Scientist: The target is an ACT domain-containing protein from an Elusimicrobiota bacterium.

Target sequence: MKRYLLTAAGRDRAGLVAAVSKTLFDNGCNLEDSAMTRLQGEFAVLVIFSGPAKVAGVERALRALGKKTGLAIHLKPLTAREARSPRNADNGVLVTVYGVDRPGIVHRVTALLAKAKVNITDLTTHRTAAPGTPSGYILYVEGEAPTGLAPAALETSLRAGVAELGVTLNVKPLATQAL

Starting binder: SELRALLRDIIDYLAELGRDAERIRRFIAAVDRLYDRAPPRRRILLASLKESLEEQLRRVESGEDSDDPMERRYSAKERRIAIAIAETLYDNNQ

A model of the two together, with the target as the first chain:
Amino acid sequence: MKRYLLTAAGRDRAGLVAAVSKTLFDNGCNLEDSAMTRLQGEFAVLVIFSGPAKVAGVERALRALGKKTGLAIHLKPLTAREARSPRNADNGVLVTVYGVDRPGIVHRVTALLAKAKVNITDLTTHRTAAPGTPSGYILYVEGEAPTGLAPAALETSLRAGVAELGVTLNVKPLATQAL
Amino acid sequence: SELRALLRDIIDYLAELGRDAERIRRFIAAVDRLYDRAPPRRRILLASLKESLEEQLRRVESGEDSDDPMERRYSAKERRIAIAIAETLYDNNQ
Repeated sequence: MKRYLLTAAGRDRAGLVAAVSKTLFDNGCNLEDSAMTRLQGEFAVLVIFSGPAKVAGVERALRALGKKTGLAIHLKPLTAREARSPRNADNGVLVTVYGVDRPGIVHRVTALLAKAKVNITDLTTHRTAAPGTPSGYILYVEGEAPTGLAPAALETSLRAGVAELGVTLNVKPLATQAL
Repeated sequence: SELRALLRDIIDYLAELGRDAERIRRFIAAVDRLYDRAPPRRRILLASLKESLEEQLRRVESGEDSDDPMERRYSAKERRIAIAIAETLYDNNQ
């Protein structure tokens, strides 16, 4: 069995996840890891899967899927090193930032997290465009903090680093349970 | 307060993996009413909470809440974000 990275992106519509999953299943593939998102009217997904050594059938099926769905699909074989699973996080953190939308919020926060050696594992932004209100911005970052870095200590240092931006920033331990 | 009670209800509902479209619509309507009277900083969070609830509503109404691992991971993340917004509002309005 050989491992691959599938990327797919395009206009969002009902049934895309089922179509990707079914195509992989029907061609003898095993889905090992995935992450997908929807941004406004666009869809994107990353899938790591294992499949048969002869990949031509999988490639043909994915090309047909791309034509049927309008998804731009790319397949990349993984080396053994690239296929290794990362280790589990011991000290997960959730950073929440909100305020009036302005340039540099994401850059400033992510630069401070990098300086604190926090490995960002997920990043989500929300912009609000409500009438009669300045544009609002919310940034959610999930990360793996170094062992021994308390969330409160991280919060204090991050707040100091973003004070001039006028945003509110909180750090909480990341819950590991599925919701 | 009315805001804190609503936020508690929303948090509990999302944590229980609620999928009742009419209940979500009532939450959205209640958030809208509170938005109109809120100060600007609270409006930012209320607007973001509304957008998260609208995404949950879309998923429930479209049937994208499937057993598929990709959909489950995405749904869990989106619920976690909505809960975090609501908790931030709850904590800020003591």

The structures and binding effects are computed estimates that only experiments could confirm.

What do A15R, S62R, E71N and T88D do to the binder?

Colleague: They are predicted to improve binding, and become the baseline. On helix 4, D88 trades packing on target Y98 for a salt bridge with target K172, while N71 gives up one with target R38. R62 on helix 3 pairs with target D12, and R15 makes no lasting contact. No single mutation can be credited.

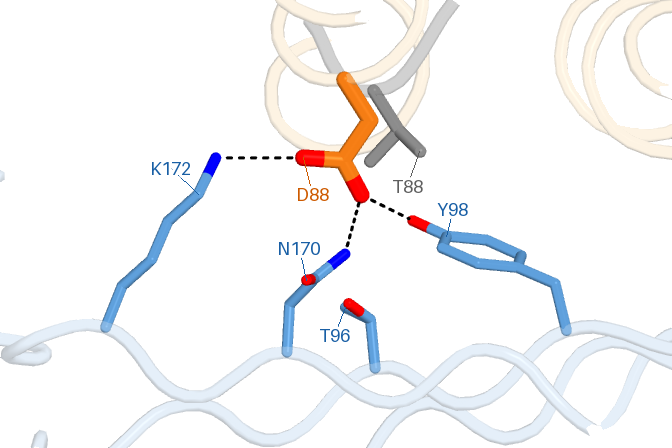
T88D near target Y98 and K172, with the old side chain gray, the new one orange and target residues blue. Dashes in these pictures mark polar contacts in a single prediction; some don't hold up in repeat predictions, and the text doesn't count them.

Scientist: What about R15H, R62Y, A76P and I83L?

Colleague: Predicted affinity falls sharply, and the binder cannot be placed reliably. Tyrosine removes the charge facing target D12, and proline may disrupt helix 4 beside target L179.

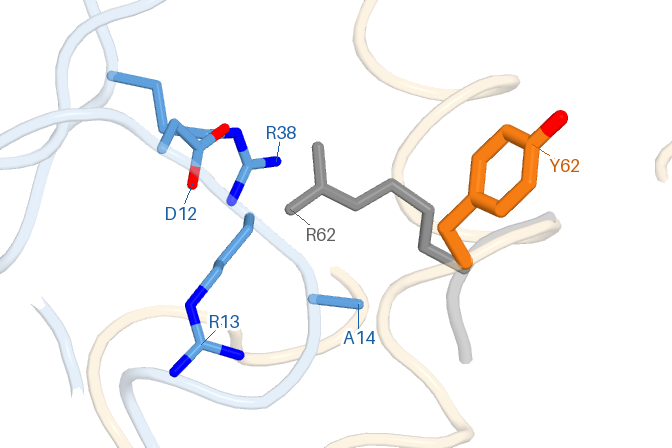
R62Y overlaid on the earlier pose, near target D12 and R38.

Scientist: And Y35T with S48E?

Colleague: Predicted affinity is essentially unchanged, so the baseline stays. Y35 on helix 2 only grazes target A130, leaving little to lose. E48 on helix 3 keeps serine's contact with target I138 and also reaches H126, without evident benefit.

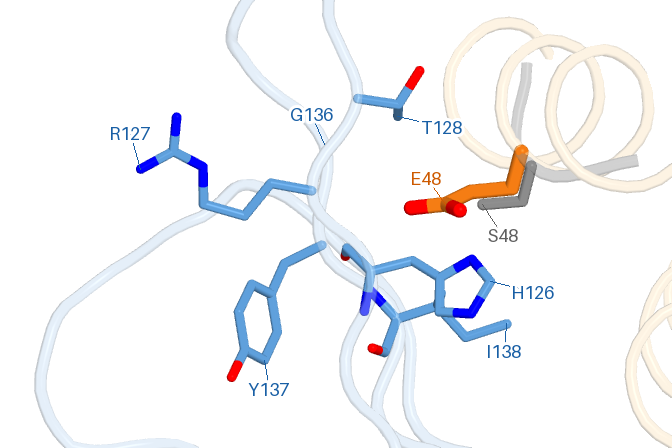
S48E near target H126 and I138.

Scientist: How do P39G and E51D fare?

Colleague: The calculation favors them, and both carry forward. The shorter D51 on helix 3 still rests against target H126 and adds a hydrogen bond to it. Loop residue 39 makes no steady contact either way, but binder R41 now meets target Y98, so glycine may help indirectly.

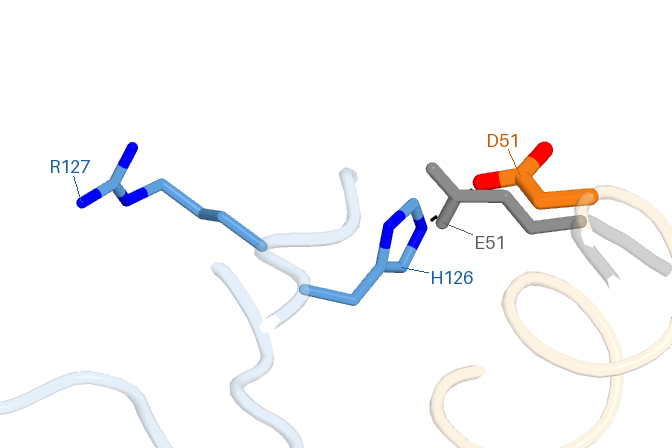
E51D near target H126 and R127.

Scientist: Suppose we take L45F with D68N?

Colleague: That variant is far inferior by the score, with no dependable binding mode. In the baseline, L45 on helix 3 lies against target Y98, and loop residue D68 hydrogen-bonds to target S21. A bulkier ring or the lost charge could be responsible.

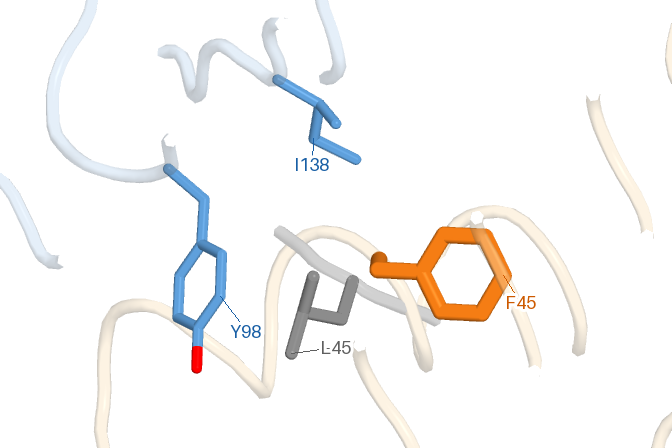
L45F near target Y98 and I138.

Scientist: And L45F with S52F and E87Q?

Colleague: Predicted affinity rises greatly, making this the baseline. On helix 3, F45 spans target Y98 and T168, and F52 packs against target H126, where serine had no steady contact. The added aromatic surface plausibly outweighs Q87's lost salt bridge with target K172. Since F45 fits here, D68N becomes the likelier cause of the preceding drop.

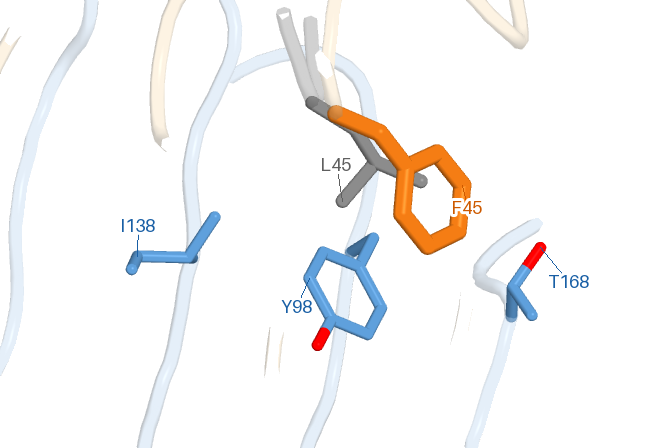
L45F near target Y98, I138 and T168.

Scientist: What happens with D51R, I85L and D91E?

Colleague: They are predicted to impair binding severely. R51 keeps the hydrogen bond to target H126, but binder F52 loses its packing there, perhaps crowded out. On helix 4, L85 shifts from target Y98 to I138, while E91 preserves the salt bridge with target K172.

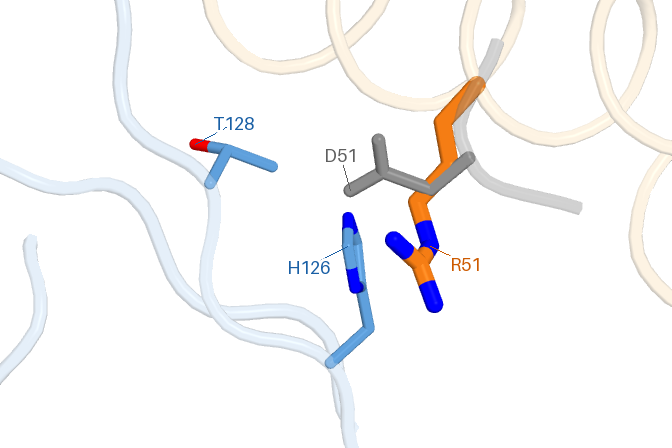
D51R near target H126 and T128.

Scientist: What about F45D and R62L?

Colleague: Predicted affinity decreases. D45 still touches target Y98 but loses T168, and a carboxylate probably suits that aromatic surface poorly. L62 also forfeits the salt bridge with target D12.

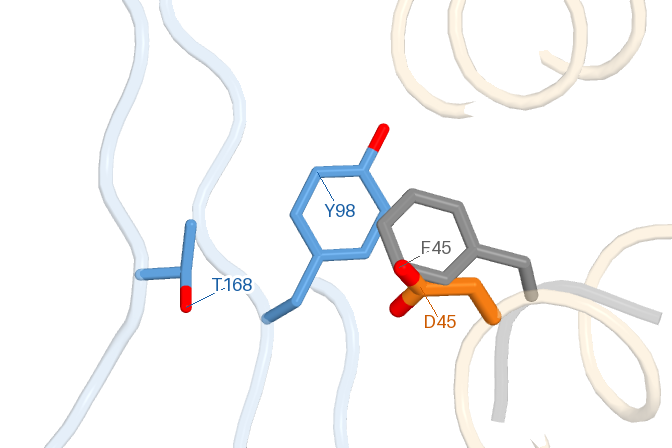
F45D near target Y98 and T168.

Scientist: How about A47V, R80E, A84G and D91E?

Colleague: The calculation strongly disfavors them and finds no trustworthy placement. On helix 4, R80E turns the salt-bridge partner of target E142 into a like charge. Glycine removes the methyl resting on target Y140 and may loosen the helix.

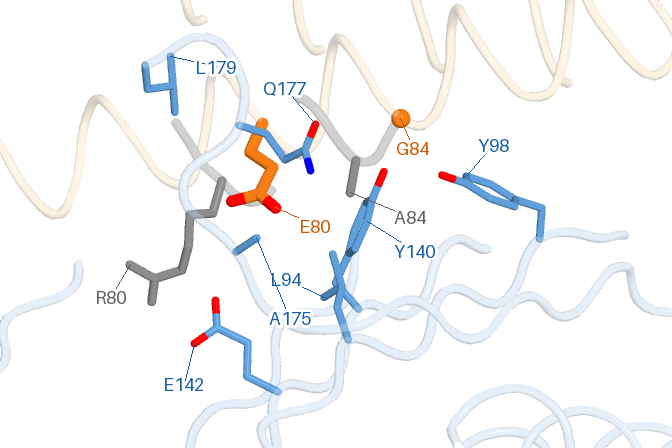
R80E and A84G near target Y140, E142 and L179.

Scientist: And R73N, A84N and I85D, all on helix 4?

Colleague: Predicted affinity drops steeply. N73 keeps hydrogen bonding to target S34 but loses the salt bridge with target D33. N84 and D85 hydrogen-bond to target K172 and Y140, respectively, yet lose the original nonpolar packing on Y140 and Y98. Burying polar groups there may cost more than those bonds return.

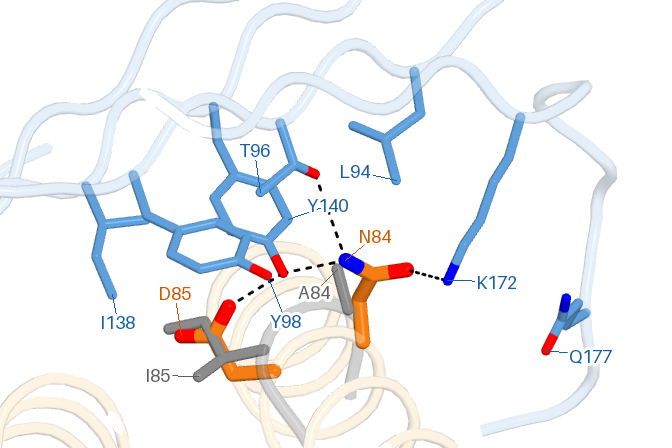
A84N and I85D near target Y98, Y140 and K172.

Scientist: What do K77M, Q87L and D88N give?

Colleague: A variant far inferior by the score, whose position on the target is uncertain. In the baseline, K77 on helix 4 pairs with target D122, and D88 pairs with target K172 while hydrogen-bonding to T96, Y98 and N170. Neutral replacements cannot form either salt bridge, which may explain the loss.

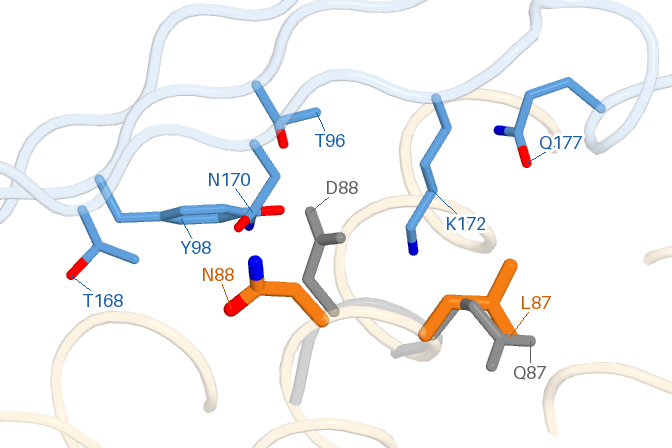
D88N and Q87L overlaid on the earlier pose, near target Y98, N170 and K172.

Scientist: What about A84K with I85F?

Colleague: Predicted affinity falls a long way. K84 leaves target Y140 for L94 and the like-charged K172, and F85 moves from target Y98 to I138. The binder also loses contacts with target T128 and S21, suggesting that the extra bulk unsettles the fit.

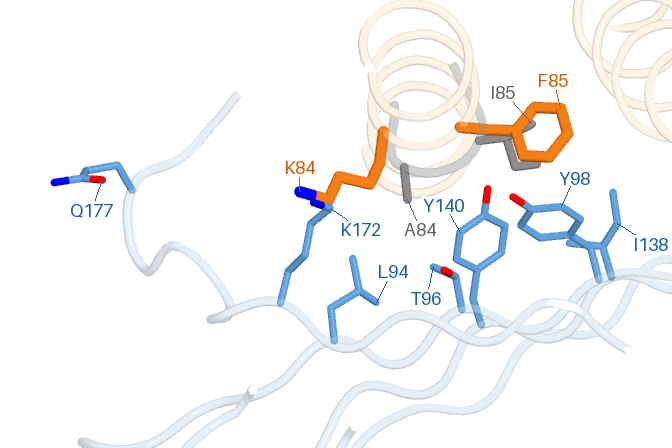
A84K and I85F near target Y98, I138, Y140 and K172.

Scientist: And E64W, R79F and D88W?

Colleague: They are predicted to impair binding greatly, and no credible pose emerges. Tryptophan cannot reproduce D88's polar network or loop residue E64's salt bridge with target R38. R79F also alters a helix 4 contact with target L179.

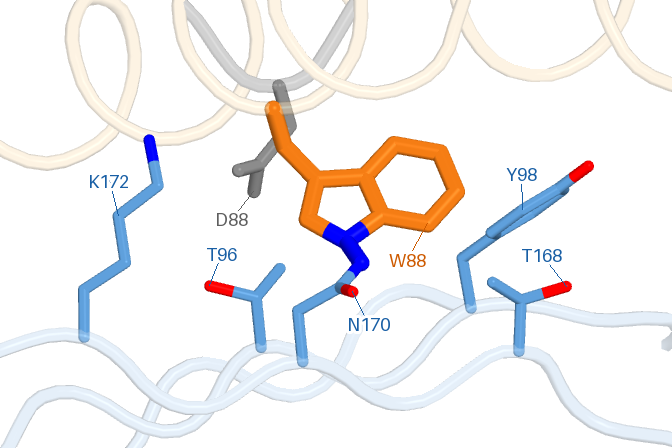
D88W near target T96, Y98, N170 and K172.

Scientist: How do R58Q, R62W and Q87D compare?

Colleague: The calculation disfavors them. Q58 removes a positive charge near target R38, and D87 gains a salt bridge with target K172, both seemingly helpful. W62 loses the pairing with target D12, but the contacts don't clearly explain the decline.

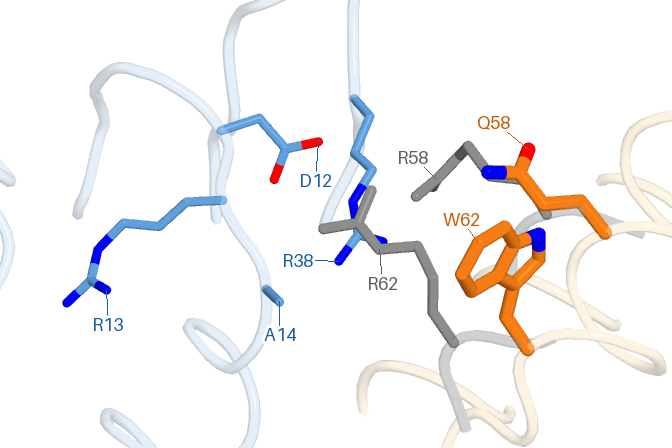
R62W and R58Q near target D12 and R38.

Scientist: What about I44R, N71E and R80N?

Colleague: Predicted affinity decreases sharply. R44 on helix 3 keeps target G136 but loses G99, and N80 gives up target E142, Q177 and L179. Those losses apparently outweigh E71's restored salt bridge with target R38.

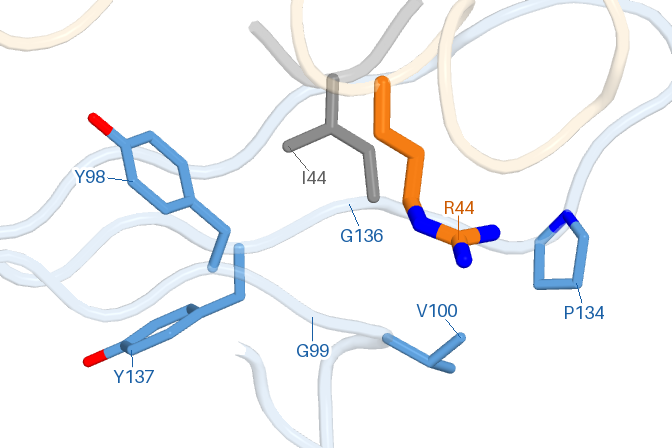
I44R near target G99 and G136.

Scientist: And R62D with A76V?

Colleague: The variant is about level by the score and isn't adopted. V76 on helix 4 packs more fully against target L179, while D62 loses both the salt bridge with target D12 and the proximity to like-charged R38. These effects may cancel.

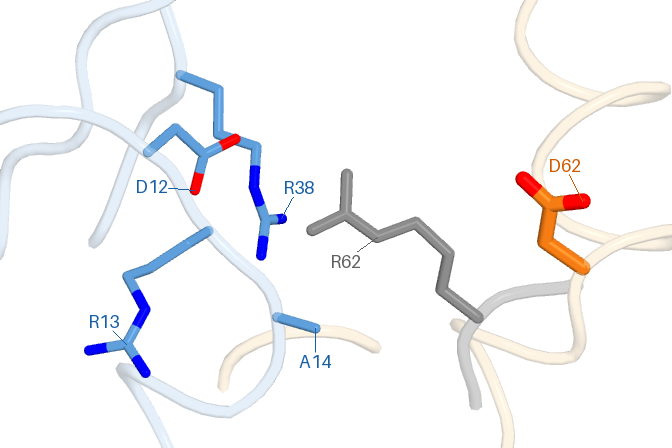
R62D near target D12 and R38.

Scientist: What comes of F45Y, A47L, E55D and R62D, all on helix 3?

Colleague: Predicted affinity holds roughly steady, and the baseline stands. Y45 keeps a ring on target Y98 though it loses T168, and L47 extends from target T128 to A129. D55 and D62 lose the salt bridges with target R38 and D12, suggesting that neither pairing is essential.

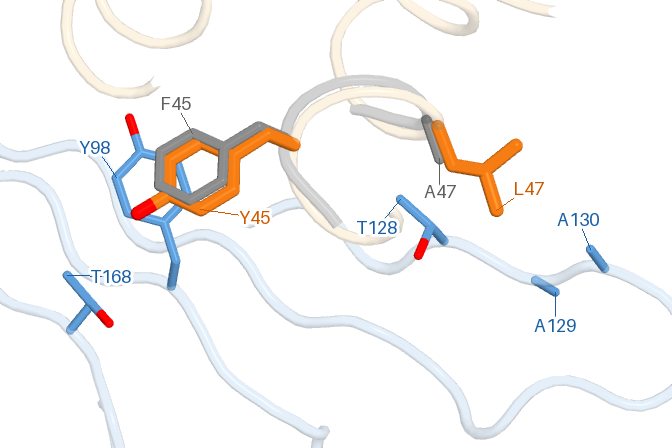
A47L and F45Y near target Y98, T128 and A129.

Scientist: And R79K with I85K?

Colleague: They are heavily disfavored by the calculation, with no reliable docked arrangement. R79K keeps the charge beside target L179, so the likelier cause is I85K, which puts a charge where isoleucine packs against target Y98.

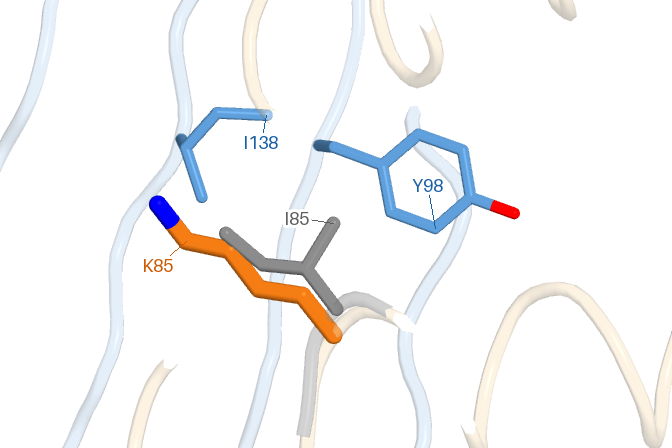
I85K near target Y98 and I138.

Scientist: Which design is best overall?

Colleague: The baseline carrying A15R, P39G, L45F, E51D, S52F, S62R, E71N, E87Q and T88D. It is far superior to the start by the score, and its interface is confidently predicted.

Final binder: SELRALLRDIIDYLRELGRDAERIRRFIAAVDRLYDRAGPRRRIFLASLKDFLEEQLRRVERGEDSDDPMNRRYSAKERRIAIAIAQDLYDNNQ

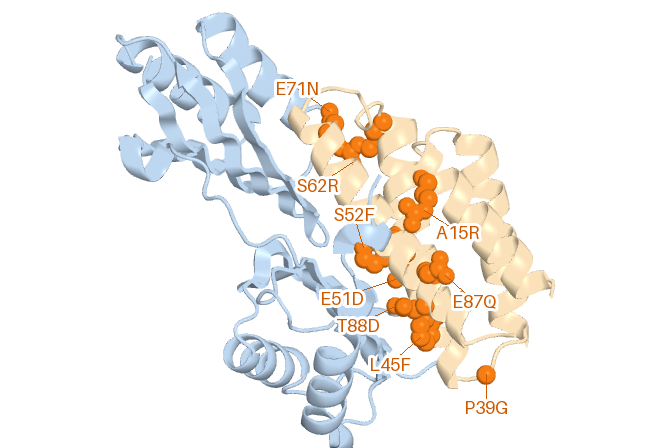
The final complex, with the target pale blue, the binder pale orange and side chains that differ from the start as orange spheres.

Scientist: So what does this target want from a binder?

Colleague: The predictions favor helices 3 and 4 lying across its strands, though mutations always come in groups, so individual roles are inferred. Helix 3 does best with aromatic rings at 45 and 52, against target Y98 and H126, alongside a nonpolar I44 and a short, hydrogen-bonding D51. On helix 4, they favor a small A84 on target Y140 and a branched I85 on Y98, while the unchanged M70, Y74 and I81 supply further packing.

They also favor matched charges: binder R73, K77, R80 and D88 opposite target D33, D122, E142 and K172, with D68 kept beside target S21. Positions 35, 47, 48, 62 and 76 tolerate some change. The changes to avoid are bulky or polar groups at 84, replacing I85 even with leucine, proline within helix 4, and neutralizing or reversing those matched charges.